Scientist: The target is an HTH arsR-type domain-containing protein from unclassified Chloroflexota: MNGYRWLAKRMKALGHPVRLEIVEVLATEGESCVCHLEARLGLRQANISQHLSRLREAGLVTDRREGLNVYYSLADEHVPSLLAEGRRGMPRGMAPARRRTKGACPCPRCAHEARKARVTPLRIASQDGMH

The starting nanobody, numbered sequentially along its chain, is: QVQLQESGGGLVQPGGSLTLSCAASGYPFGYYATGWFRQAPGKENEGVAAISANGGRTTYADSVKGRFTISRDNAKDTVYLRMNSLKPEDTAIYYCASGFVGFGSDMKPKYWGQGTQVTVSS

In silico complex, binder last:
Amino acid sequence: MNGYRWLAKRMKALGHPVRLEIVEVLATEGESCVCHLEARLGLRQANISQHLSRLREAGLVTDRREGLNVYYSLADEHVPSLLAEGRRGMPRGMAPARRRTKGACPCPRCAHEARKARVTPLRIASQDGMH
Amino acid sequence: QVQLQESGGGLVQPGGSLTLSCAASGYPFGYYATGWFRQAPGKENEGVAAISANGGRTTYADSVKGRFTISRDNAKDTVYLRMNSLKPEDTAIYYCASGFVGFGSDMKPKYWGQGTQVTVSS
């Protein structure tokens, strides 16, 4: 596979305002269900699901199932740096306005976060990440 | 050049408190999760606490829950670990680590600090 084809596929998937917002939420807030993304972006779940499909096909997000819920996360740890670099050229006064939330997300994780009752077990990084 | 610099370690008696700081530079700190890890002599590296890039989500190892608090200040590119009710088993070199986004897989920090020693001894 040509390296430019690989890169172009990922850049094309990021070349949409909604998909950039989704990626930023996943980077800064962590894995999220579609309901959470709907609440954060103010868009219908079907619309968000279509954008998540485009990001997944490009290898930018992955999902996992837990019971009846599907949680999405970034598949590529380099994407946040790419977004940060792209923002460096943004003109003053053009910073994207965050969309207002339309309500709380009722999924088990968001409901748990609202109660702040449990500690999520910390997974240990591999030893090859030392120094 | 990416740099993570820990400070605030030292010798403290059981039941005492310390606050560790980690100053980050050379990467977009506010876009990445950051955590504290520790390694006692002869033991494997273990995760202690982690905080999401925006500070809205935190996790803790069971052994430190209720005693340790992780926080961050993205305006200062700094993460903190407040350690209360310290025990001898908390003795370790504490490392700041960052450059990970992971939720749904193991956290794999890309960047590591040099570590700061915490010793809890009577």

Colleague: Every structure and binding outcome we discuss is a computational prediction, not a measurement.

Scientist: What does S105N in the binder's CDR3 do?

Colleague: Predicted binding is unchanged, so the parent sequence stays. Serine only grazes target R123, and asparagine finds no lasting partner, so there is little to lose or gain.

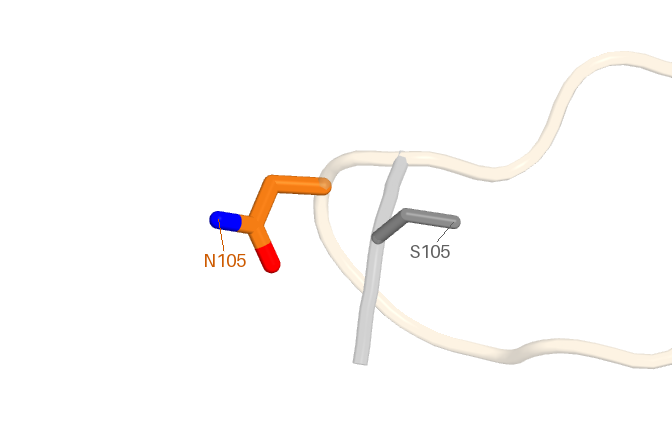
S105N with the old binder overlaid on the new pose: old side chain gray, new orange, and target residues blue, though none is near enough to appear here. The close-ups each come from a single predicted structure, whose polar contacts are dashed; some don't hold up in repeat predictions, and the text doesn't count them.

Scientist: And Y32A, in CDR1?

Colleague: That variant ranks far lower. The tyrosine rests against target P80 and hydrogen-bonds to S81 and the backbone of E77. Alanine has neither ring nor hydroxyl, which probably explains why the binder can no longer be placed reliably.

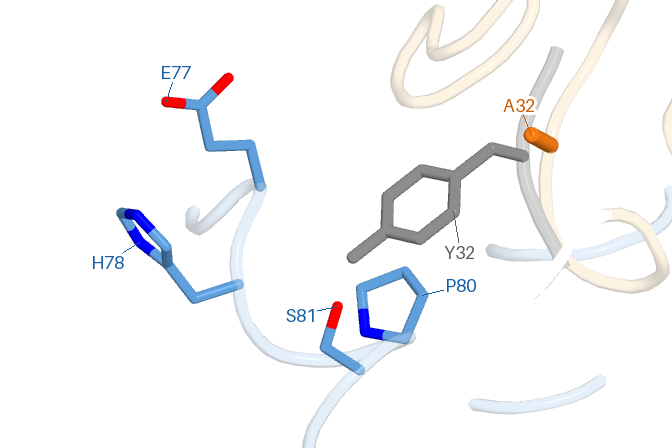
Y32A beside target E77, H78, P80 and S81.

Scientist: What about Y31F, next door?

Colleague: Predicted binding is greatly reduced. Binder Y31 lies against target P80, L83 and A84 and hydrogen-bonds to R87. Phenylalanine removes only the hydroxyl, yet the pose becomes uncertain, suggesting that the bond to R87 matters.

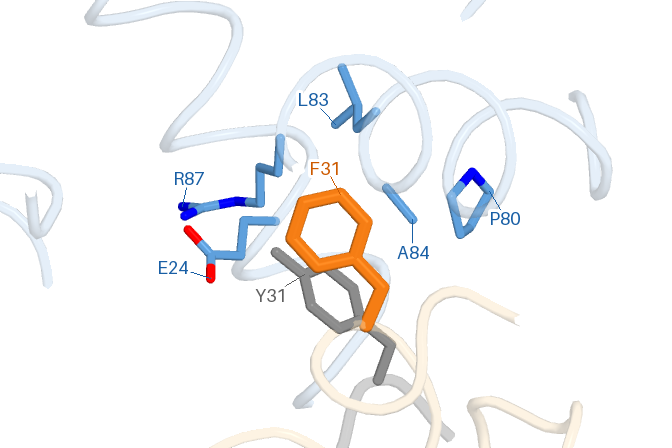
Y31F with target P80, L83, A84 and R87.

Scientist: How does S52T/F103R, spanning CDR2 and CDR3, fare?

Colleague: It is predicted to bind better and becomes the parent sequence. T52 brushes target E29 as well as T28, while position 103 trades faint contact with target G30 and E31 for faint contact with T62 and S73. Binder R57 also settles against target R109. These small changes don't clearly explain the gain, and neither mutation can be credited alone.

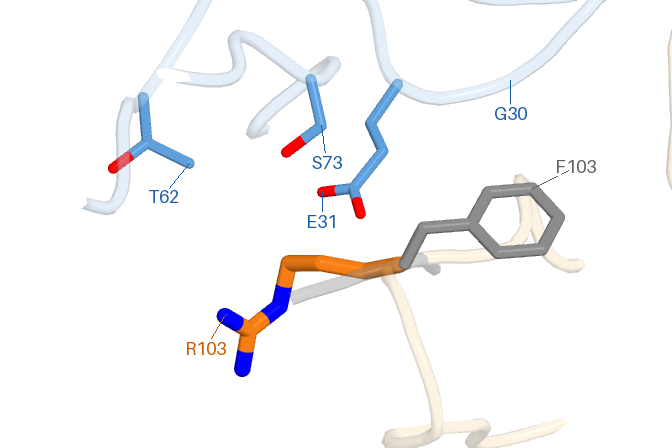
F103R among target G30, E31, T62 and S73.

Scientist: What happens with K110R in CDR3?

Colleague: It ranks higher and is carried forward. Lysine hardly reaches target E77 and H78, whereas arginine lies against E77 and hydrogen-bonds to its backbone and to H78. The charge is the same, so arginine's reach and additional hydrogen-bond donors are the likely advantage.

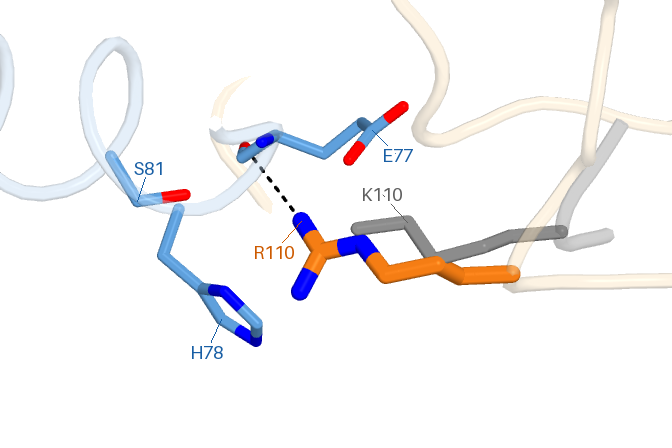
K110R near target E77, H78 and S81.

Scientist: And Y32G/T58R, in CDR1 and CDR2?

Colleague: This is a far poorer predicted binder, with no dependable pose. Glycine removes the tyrosine that engages target E77, P80 and S81, while arginine replaces a threonine whose backbone bonds to target T120. Given Y32A, losing the tyrosine could suffice, though T58R may contribute.

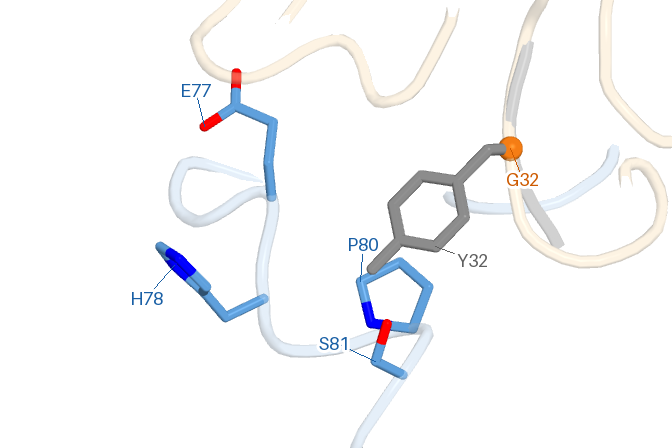
Y32G overlaid on the earlier pose, with target E77, P80 and S81.

Scientist: What does Y31I/S105T give?

Colleague: It is predicted to bind much worse, and its placement is unclear. In the parent sequence, Y31 meets target P80, A84 and R87, and S105 now rests on target R123. Isoleucine's side chain cannot hydrogen-bond to R87, which fits the Y31F result, but the two mutations aren't separated.

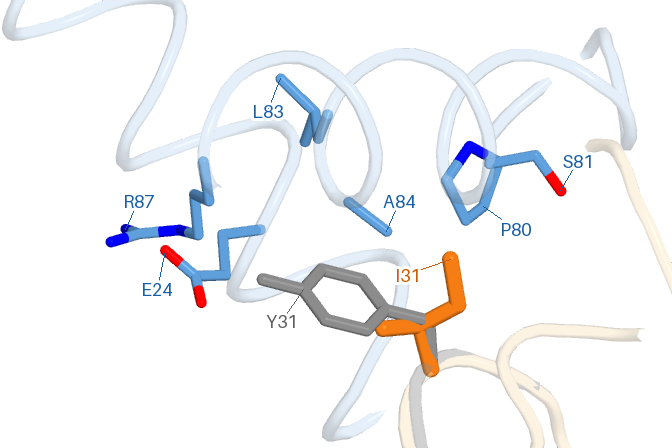
Y31I overlaid on the earlier pose, with target P80, A84 and R87.

Scientist: How does S105N behave in the current parent sequence?

Colleague: It ranks about the same and isn't kept. Position 105 switches from target R123 to R118, while binder T52 loses target E29 and binder M107 loses target L122. The contacts rearrange without evident benefit.

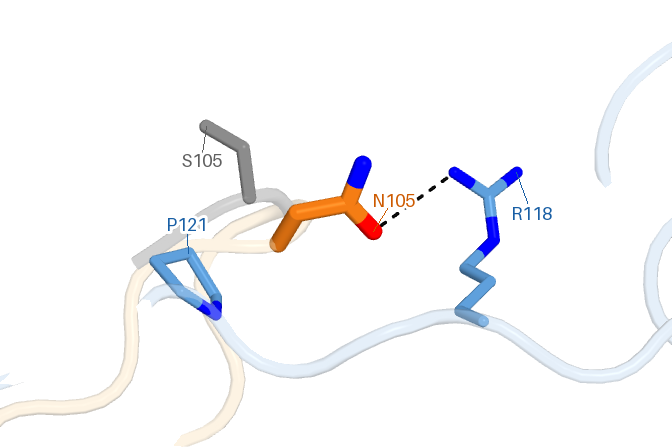
S105N with the old binder overlaid on the new pose, near target R118 and P121.

Scientist: What about V101R/K108V, both in CDR3?

Colleague: The pair is predicted to diminish binding sharply, leaving no trustworthy pose. Binder V101 nestles against target L74, E77 and P80, whereas K108 has no stable contact. A long, charged arginine may fit that partly hydrophobic spot badly, though K108V can't be cleared.

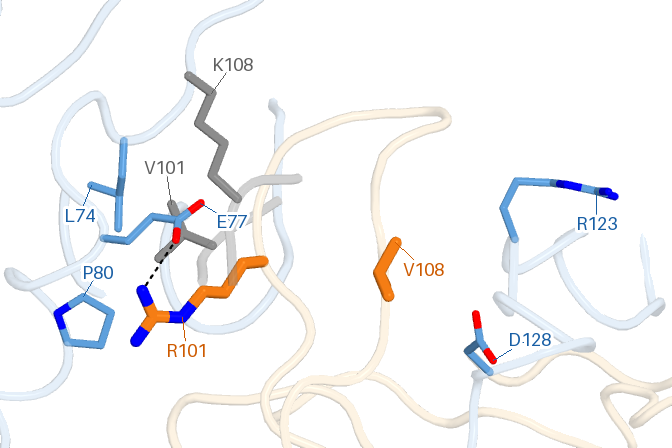
V101R/K108V with target L74, E77, P80, R123 and D128.

Scientist: And Y32R/N54D, in CDR1 and CDR2?

Colleague: It ranks far lower, without a reliable pose. Arginine probably cannot reproduce the tyrosine's fit against target E77, P80 and S81. Binder N54 touches target T28 and E29 and bonds to T28 backbone to backbone. Aspartate could keep that bond but brings negative charge near E29, so either mutation might contribute.

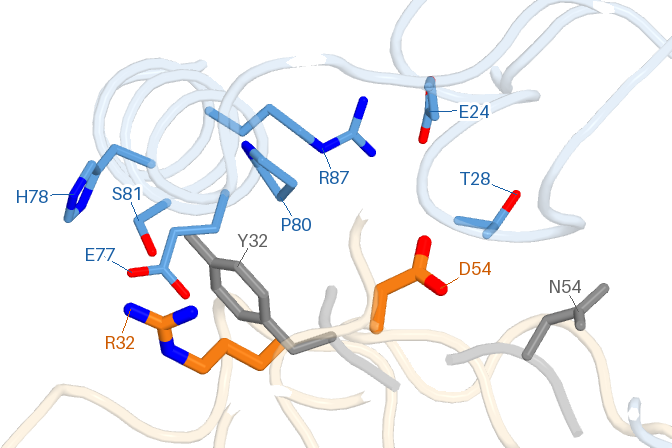
Y32R/N54D with target T28, E77, P80 and S81.

Scientist: How does Y31V/G56P, in those same loops, compare?

Colleague: Predicted binding is much reduced, and the binder's position is unresolved. Valine lacks the ring that covers target P80 and A84 and the hydroxyl that reaches R87. Binder G56 makes no consistent contact, but proline could distort CDR2, so the cause may be shared.

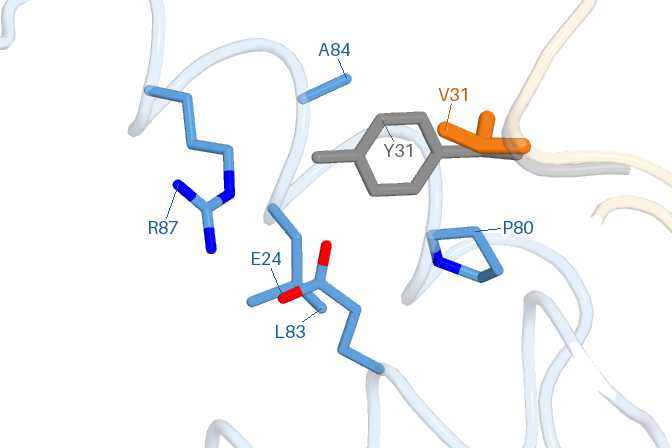
Y31V overlaid on the earlier pose, with target P80, A84 and R87.

Scientist: What comes of G99L/S105N in CDR3?

Colleague: It is a far better predicted binder and becomes the parent sequence. The pose shifts. Where serine simply rests on target R123, N105 bonds to it backbone to backbone, hydrogen-bonds to the backbone of target E31, and lies against E31 and L122. Binder F100 gains target L74, D76 and E77, while CDR2 gives up some contacts with target E29 and E31.

G99 only skims target E77, and L99 has no steady partner. Yet S105N alone makes no difference in the same parent sequence, so leucine seems to act indirectly, perhaps by restricting a flexible loop. Whether it helps without N105 is unknown.

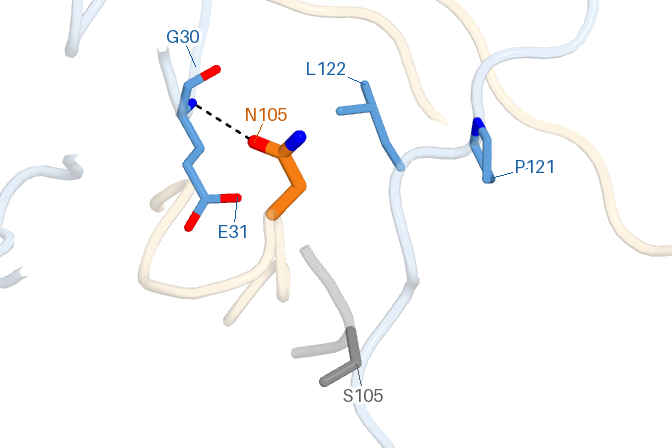
S105N with the old binder overlaid on the new pose, near target G30, E31, P121 and L122.

Scientist: What about N54D/G104R, in CDR2 and CDR3?

Colleague: Predicted binding is essentially unchanged, and neither is kept. The two positions retain their backbone hydrogen bonds, to target T28 and E31 respectively. D54 adds contact with target E29, and R104 with target R64, but both pair like charges, possibly cancelling any gain. Binder R103 also loses its bond to the backbone of target D63. This tolerance of D54 points toward Y32R as the earlier problem.

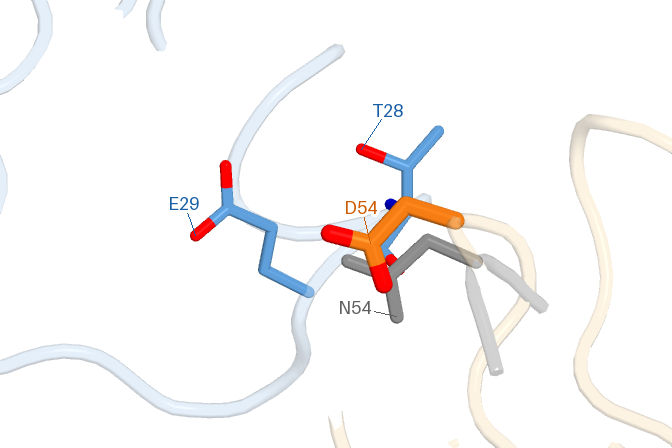
N54D beside target T28 and E29.

Scientist: And G102V/R110D, in CDR3?

Colleague: That variant is predicted to bind far worse and cannot be placed with confidence. Binder G102 lightly touches target E31, S73 and L74, and R110 now only grazes target E77 and S81. Such slight contacts don't settle the cause: valine might crowd the loop, or aspartate might repel E77.

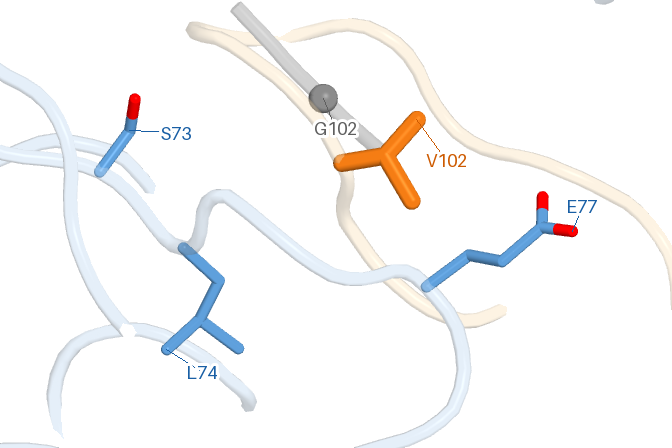
G102V near target S73, L74 and E77.

Scientist: What does D106G do in that loop?

Colleague: It ranks level with the parent sequence, which stays. Aspartate and glycine both merely brush target R123, so the acidic side chain appears to add little. Binder R103 loses its bond to target D63 without apparent cost.

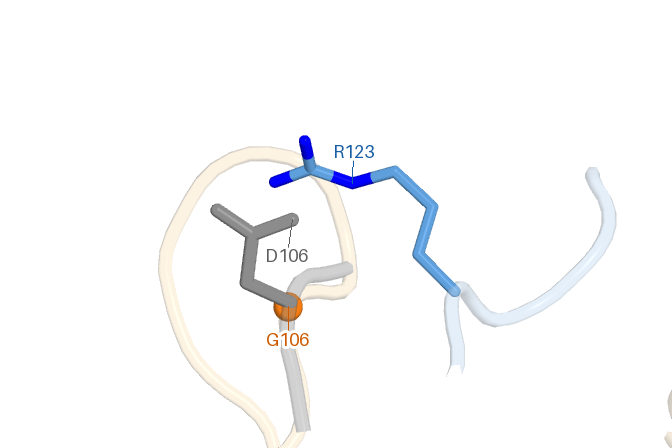
D106G beside target R123.

Scientist: And the combination G104R/D106G?

Colleague: It is predicted to bind about equally well and isn't adopted. R104 keeps the backbone bond to target E31 and meets the similarly charged R64, while G106 has no regular contact. Binder R103 loses its bond to target D63, and binder N105 and W112 lose packing against target E31 and M130, respectively. These changes seem to be minor or to offset one another.

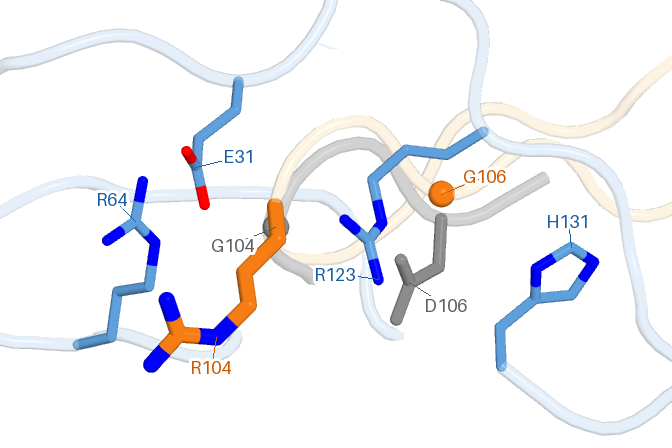
G104R/D106G with target E31, R64, R123 and H131.

Scientist: Which design ranks highest overall?

Colleague: The one carrying S52T/G99L/F103R/S105N/K110R. It has a confidently modelled interface and is predicted to bind far better than the start: QVQLQESGGGLVQPGGSLTLSCAASGYPFGYYATGWFRQAPGKENEGVAAITANGGRTTYADSVKGRFTISRDNAKDTVYLRMNSLKPEDTAIYYCASLFVGRGNDMKPRYWGQGTQVTVSS

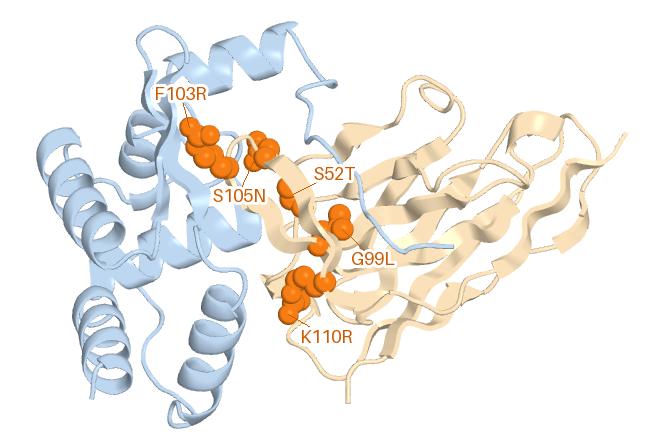
The final complex, with the target pale blue, the binder pale orange and the mutated side chains as orange spheres.

Scientist: So what does this target want from a binder?

Colleague: The predictions favor tyrosines at binder positions 31 and 32, supplying both rings and hydroxyls. Y31 covers target P80, L83 and A84 and bonds to R87, while Y32 bonds to target E77 and S81. In CDR2, the backbones of A53 and N54 hold target T28.

In CDR3, they favor L99 together with N105, an arrangement that puts F100 against target L74, D76 and E77 and N105 against target E31 and L122. The backbones of N105 and M107 pair with the target loop around R123. Arginine is preferred to lysine at 110, although its contacts fade after the pose shifts, and T52 and R103 are favored as a pair.

Above all, the predictions argue against replacing either tyrosine, even with phenylalanine at 31. They also disfavor V101R/K108V and G102V/R110D, though the individual culprits are uncertain. Positions 54, 104 and 106 tolerate the substitutions tried in the best design, but placing like charges beside target E29 and R64 brings no predicted gain.